# Changing a minibinder against sigma-24, step by step

The target is RNA polymerase subunit sigma-24, a bacterial sigma factor, and the sequence here may be just one domain of it. The binding site is a helical surface where hydrophobic side chains lie among charged and polar ones.

Target sequence: MSPHDEARLIAAARRGDSRAYAALVDAHQQPVRGFLRRFAGQWADADDLAQEAFVTAWRKLARFEGRSSFRSWVCGIGFRIARDAKRSHGRAQAREHDWHSEQESGEEGSPLEDRIAVQRAMADLADEQRAAVALCLGEGFSHSEAAEILKLPLGTVKSHVTRGRERLLRVLETNDDH

Starting 64-residue minibinder: MSEVERTAEKHRKQILALFRKYPGDAKEVYKNFVAGLKEEFDDHDFFTFKVIITILHQEFLASQ

This is the structural model for those sequences.
């Protein structure tokens, strides 16, 4: 979608044109859903979070100033929704203290085992680091875009991605050694 | 001209009836619409449909 087409659809959607908004959702849903799936992991339904992010963006569309791309803006909304959901989930989980982490062990050296290993490594990252890795390594956002989405200094995003990449590579190297 | 908007317009009366039947629950609206429709959305179009139905449902409720 070109910047001119996006601006035209946003202007129409601000006027209440749900057909224009459907086109924005069609064009942008995959990066938003993919980011939230990688960020939320097992503790939330990433597609429910993504849906809420697009509904919230519709409601707040008059506040979108176009300083970032629409998909970056929606990712920012989704990040905040996901963090709020995790905080509520974390309190419930702490009360139950119920850790059954071994429910999806794949076979060693398989594509499924690699995916499970990455998911586990992602879950161990702090929220800001996990989000930066999910945006930049997972969905191909630039470091600058991720900094805008996450409201972090650019140097912080670069550091998160470097350290996160190293950690994921170590996990995959260990998995291949088997 | 998304596939979602064509389907929504084609079935406008059915969607409005579901809005009245489930006034506080947009999830029931799009679940019941898909169950009643012989046509199917793929995953991508269904995601867009859920967003759009939720938005239209909120606007419908605000107009009551």
């Amino acid at each position: 979608m070109s910047p001119h087409d996006e601006a035209r659809l946003i202007a129409a959607a601000r006027r209440g044109d749900s057909r224009a908004y459907a086109a924005l959702v069609d064009a942008h849903q995959q990066p938003v859903r993919g980011f939230l799936r990688r960020f939320a992991g097992q503790w939330a339904d990433a597609d429910d979070l993504a849906q809420e992010a697009f509904v919230t963006a519709w409601r707040k569309l008059a506040r979108f100033e176009g300083r970032s791309s629409f998909r970056s803006w929606v990712c920012g909304i989704g990040f905040r929704i996901a963090r709020d959901a995790k905080r509520s989930h974390g309190r419930a989980q702490a009360r139950e203290h119920d850790w059954h982490s071994e429910q999806e062990s794949g076979e060693e050296g398989s594509p499924l085992e690699d995916r499970i290993a990455v998911q586990r490594a992602m879950a161990d990252l702090a929220d800001e680091q996990r989000a930066a890795v999910a945006l930049c390594l997972g969905e191909g956002f630039s470091h600058s875009e991720a900094a805008e989405i996450l409201k972090l200094p650019l140097g912080t995003v670069k550091s998160h991605v470097t350290r996160g990449r190293e950690r994921l590579l170590r996990v995959l190297e260990t998995n291949d050694d088997h | 001209m998304s596939e979602v908007e064509r389907t929504a317009e084609k079935h406008r009366k059915q969607i409005l009836a579901l809005f009245r039947k489930y006034p506080g629950d947009a999830k029931e609206v799009y679940k019941n619409f898909v169950a009643g429709l012989k046509e199917e959305f793929d995953d991508h179009d269904f995601f867009t449909f859920k967003v759009i139905i939720t938005i239209l449902h909120q606007e419908f409720l605000a107009s009551q």

The target's Y21, V25, F54, V55 and W58 supply much of the nonpolar surface, while its R19, D26, Q29, R33 and Q51 offer polar partners. The binder starts out meeting them mainly with helix 3. None of these binders has been made or assayed, so every structure and binding effect is a prediction.

## Step 1: H44R

The binder's H44, in helix 3, rests against the target's D26 and Q29 and hydrogen-bonds to the D26 backbone. With arginine, predicted binding is weaker. R44 makes a salt bridge to D26, but that backbone bond disappears, as does binder T48's hold on D26. The charge pair probably cannot repay those losses.

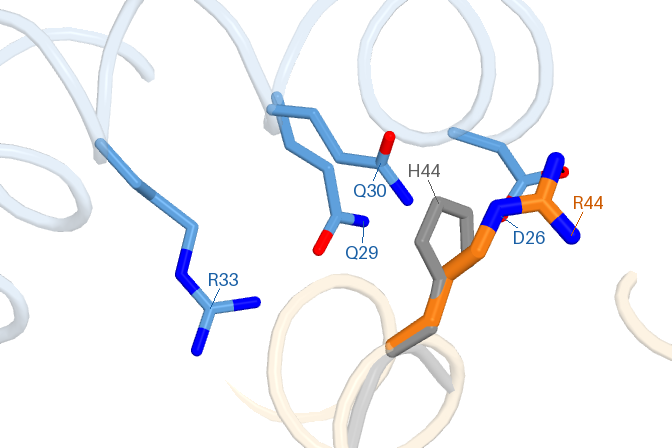
H44R, with the old side chain in gray, the new one in orange, and target D26, Q29, Q30 and R33 in blue. Throughout, dashed lines are the polar contacts of just the one model drawn; only those that persist from model to model count as bonds in the text.

## Step 2: D45E and F47V

On helix 3, D45 sits near the target's like-charged D26, and F47 lies against target V25, Q29, R33, A50, Q51 and F54. The pair is computed to be unfavorable. E45 has no lasting contact, and valine seems too short, missing V25, A50, Q51 and F54.

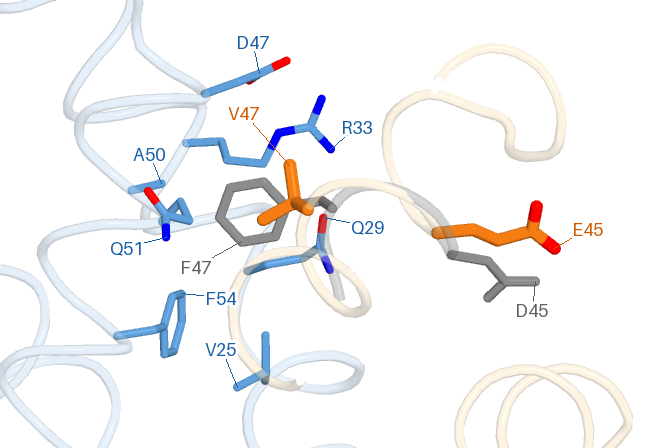
F47V and D45E, with target residues including V25, R33 and F54.

## Step 3: D43N and F47M

The binder's D43 forms a salt bridge with target R33, a turn away from where F47 reaches target V25 and F54. Changing both is predicted to be very damaging. N43 only grazes the target, and M47 misses V25 and F54. Either loss could be responsible.

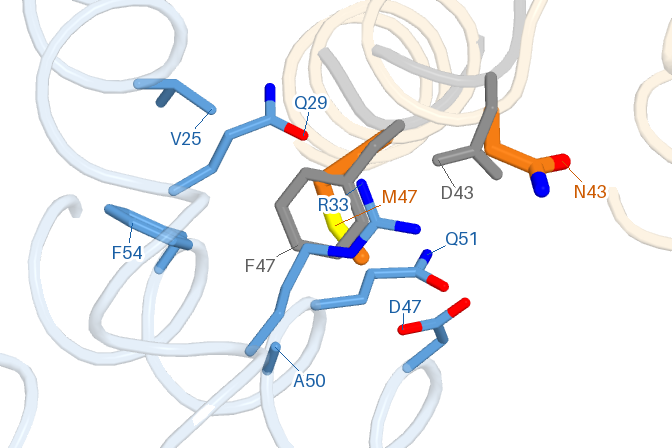
F47M and D43N beside target Q29, R33, D47 and their neighbors.

## Step 4: F47V and I55R

F47 occupies the patch around target V25, while I55, farther along helix 3, touches target Y21 and W58. Predicted binding is much weaker, and no reliable binding arrangement emerges. Shrinking one hydrophobic residue and charging another plausibly removes too much packing.

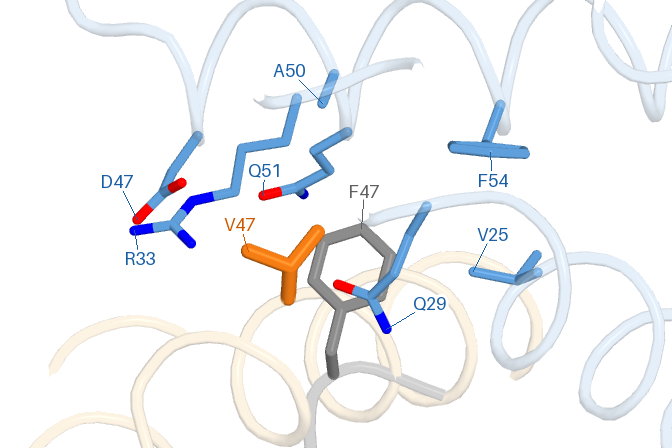
F47V, with target V25, A50, F54 and nearby residues.

## Step 5: E9D and V51F

E9, in helix 1, has no stable target contact, and V51, in helix 3, touches target V25, Q51 and F54. Together the changes are predicted to be advantageous, and this becomes the best design so far. D9 forms a salt bridge with target R19, while F51 spreads across target Y21, V25, F54 and V55. The gain could come from charge pairing, broader packing or both.

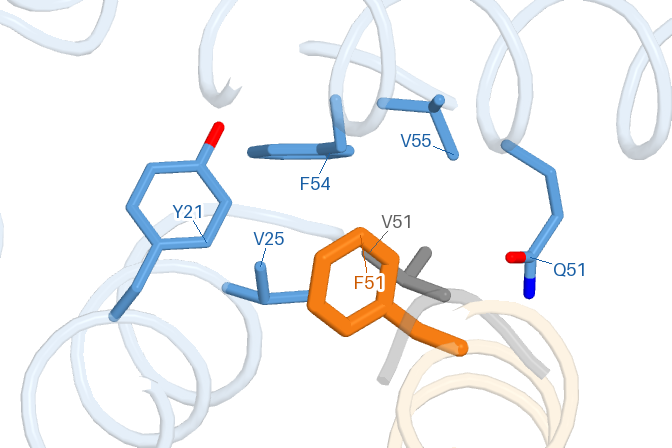
V51F among target Y21, V25, Q51, F54 and V55.

## Step 6: F47T and I55V

F47 now adds a backbone hydrogen bond to target Q51 to its packing, and I55 leans on target V55. The two replacements are computed to be highly unfavorable. The binder cannot be placed with confidence, perhaps because both smaller side chains bury less nonpolar surface.

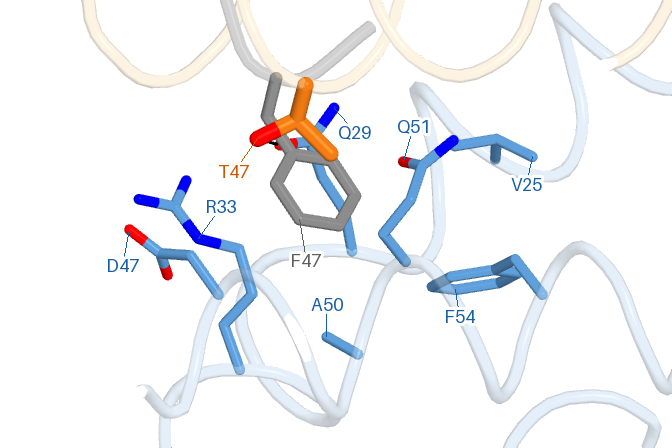
F47T, shown with target residues including Q29, Q51 and F54.

## Step 7: F47L and F51K

The binder's F47 and F51 both contact target V25 and F54. Without them, predicted binding is far weaker. The modelled complex is too uncertain to read contacts from, but losing both rings and bringing a charge to a hydrophobic patch is likely costly.

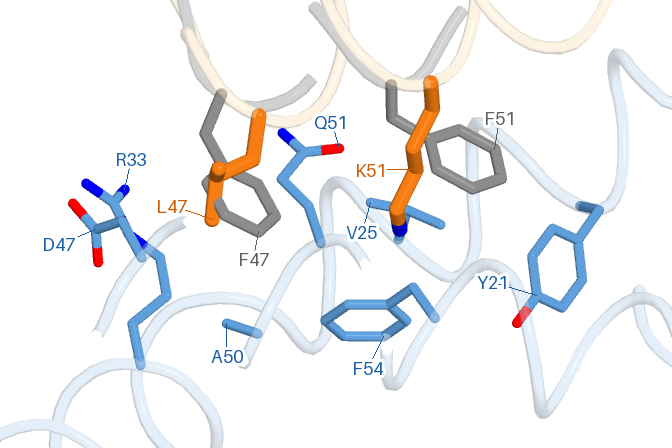
F47L and F51K laid onto the earlier design's pose, near target Y21, V25 and F54.

## Step 8: F47L

Here only F47 changes, the residue spanning target V25, R33 and F54. Leucine is predicted to be severely damaging, and it leaves no dependable pose. Hydrophobicity alone therefore seems insufficient: the site probably needs the reach and flat face of the ring.

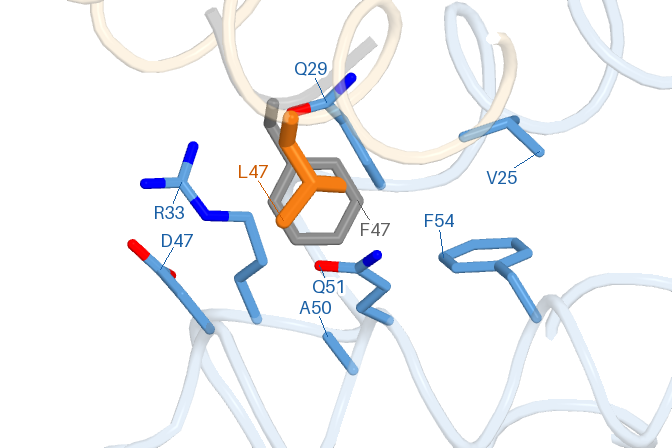
F47L, with target V25, R33, F54 and surrounding residues.

## Step 9: D25Q and F49L

Neither the binder's loop residue D25 nor its helix 3 residue F49 keeps steady contact with the target. Predicted binding is stronger, so both changes are carried forward. Q25 and L49 have no regular partners on the target either, and the contacts do not explain the gain.

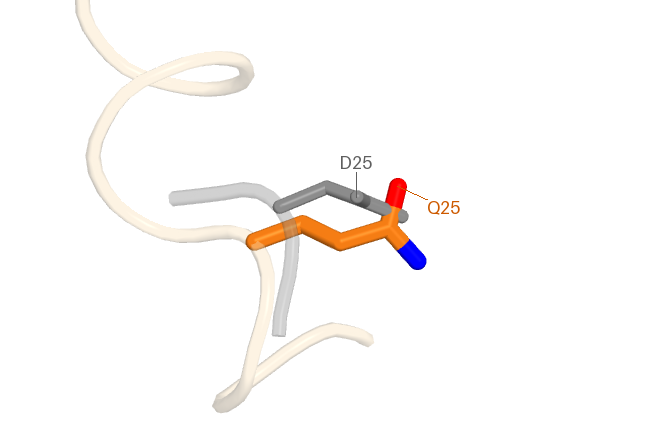
D25Q, with no target residue close enough to be drawn.

## Step 10: H44N and F47L

In the best design so far, H44 hydrogen-bonds with target D26, Q29 and Q30, and F47 retains its broad packing. This combination is computed to be strongly unfavorable, with no trustworthy placement of the binder. F47L may be reason enough, so asparagine's own effect is unknown.

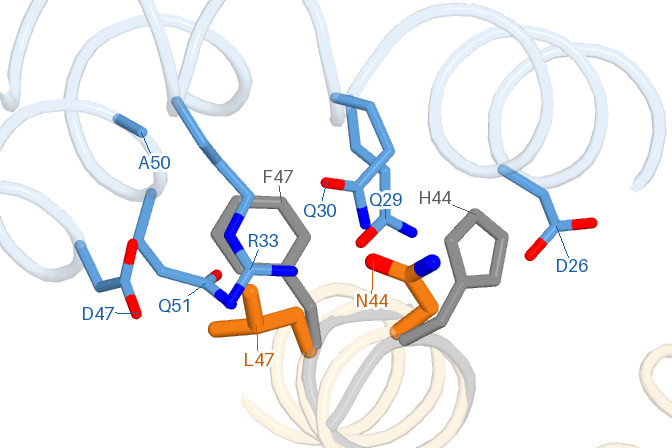
F47L and H44N overlaid on the earlier design's pose, near target D26, Q29, Q30 and R33.

## Step 11: F47L

F47, still touching target V25, A50, Q51 and F54, is changed alone in the design carrying Q25 and L49. Predicted binding is again much weaker. L47 reaches only target Q29, R33 and D47, and the salt bridge from binder D43 to R33 is lost. Leucine appears to stay at the polar edge of the patch.

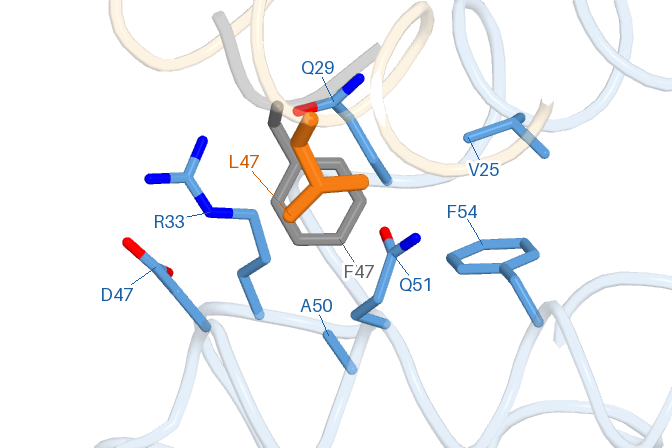
F47L beside target Q29, R33, D47 and adjacent residues.

## Step 12: H44V and F47I

H44 bonds to the target around D26 and Q30, while F47 extends toward target F54. Putting branched aliphatic residues at both positions is predicted to be very damaging. No clear binding mode results, possibly because valine cannot make side-chain hydrogen bonds and isoleucine lacks the ring's reach.

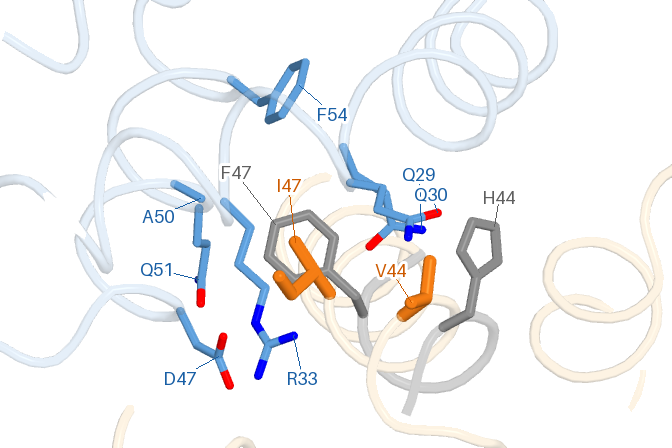
F47I and H44V, with target residues including Q29, Q30 and F54.

## Step 13: T48F and I55F

In helix 3, T48 hydrogen-bonds to target D26 and Q29, and I55 touches target V55 and W58. The result is computed to be far less favorable. F48 rests on target A22 and D26 without those bonds, and F55 keeps only W58. Binder F47 also loses target V25, suggesting that the added bulk disturbs how the helix sits.

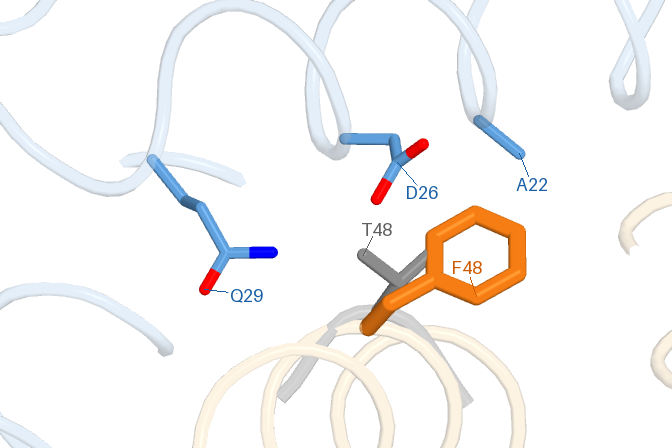
T48F next to target A22, D26 and Q29.

## Step 14: I52M and I55Y

The binder's I52 contacts target A22, and I55, a turn along, contacts target V55 and W58. Predicted binding becomes much weaker. M52 holds no steady contact and Y55 touches only W58, so the compact isoleucines may simply fit this surface better.

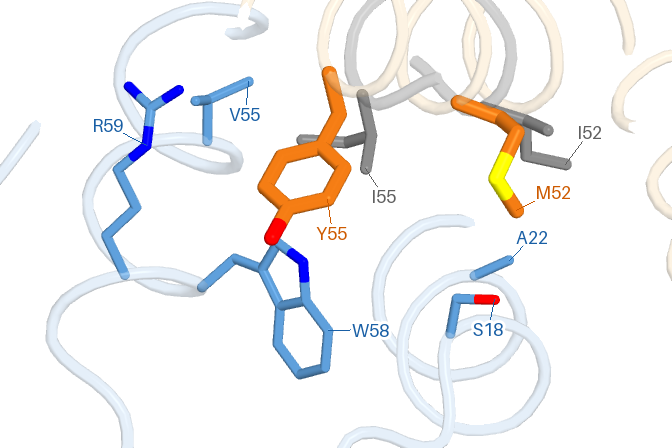
I55Y and I52M, with target S18, A22, V55, W58 and R59.

## Step 15: F47M and T54F

F47 is extensively packed, whereas the binder's T54 only brushes target Q51 and V55. These changes are predicted to be highly damaging. The new ring at position 54 meets V55, but M47 misses target V25 and F54, and binder F51 loses target F54 too. The added contact probably cannot offset this.

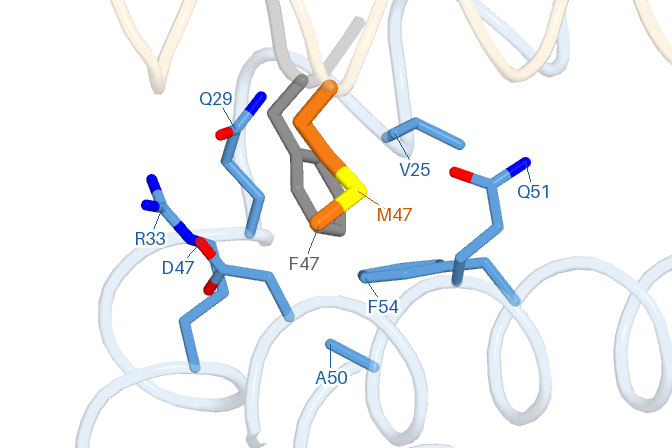
F47M among target V25, A50, Q51, F54 and their neighbors.

## Step 16: F51T

The binder's F51 covers target Y21, V25, F54 and V55. Threonine is computed to be favorable, and it is kept. T51 still touches V25 and F54 and adds a hydrogen bond to target Q51, while binder V4 in helix 1 gains contact with target A22, A23 and D26. A methyl and a hydroxyl likely suit this mixed surface, and the smaller residue may let helix 1 settle closer.

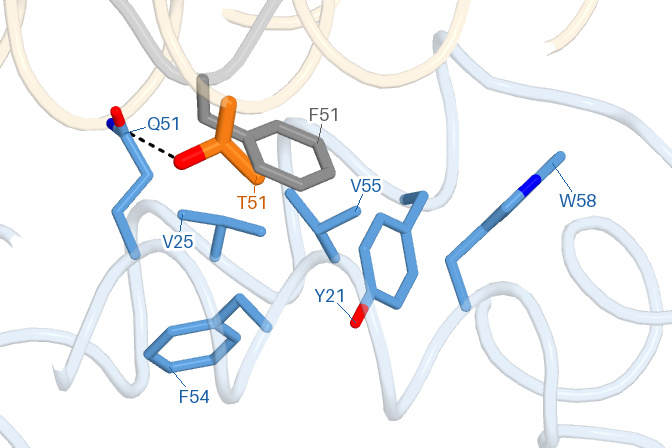
F51T, with target Y21, V25, Q51, F54, V55 and W58.

## The final design: E9D, D25Q, F49L and V51T

The best design overall comes from step 16. Its predicted binding is far stronger than the starting design's, and its interface is modelled with confidence.

Final sequence: MSEVERTADKHRKQILALFRKYPGQAKEVYKNFVAGLKEEFDDHDFFTLKTIITILHQEFLASQ

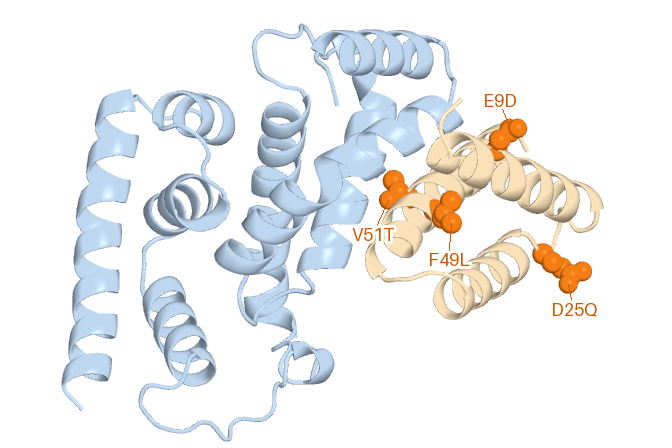
The whole final complex, with the target pale blue, the binder pale orange and the side chains that differ from the start as orange spheres.

## What this target wants from a binder

The predictions favor phenylalanine at binder position 47, reaching target V25, A50 and F54. Every variant replacing it fares worse, although only leucine is tried alone.

Around that ring, they favor polar partners: D43 for target R33, H44 for target D26, Q29 and Q30, and T48 for target Q29. At position 51, threonine is preferred to phenylalanine, apparently because it both packs and hydrogen-bonds. Isoleucines at 52 and 55 cover target Y21, A22, V55 and W58. Helix 1 adds packing through V4 and a salt bridge from D9 to target R19, though the benefits of D9, Q25 and L49 are never isolated.

The predictions argue against aliphatic substitutes at 47 and arginine at 44. Less certainly, since the evidence comes from paired changes, they also discourage large rings at 48 or 55 and positive charges at 51 or 55.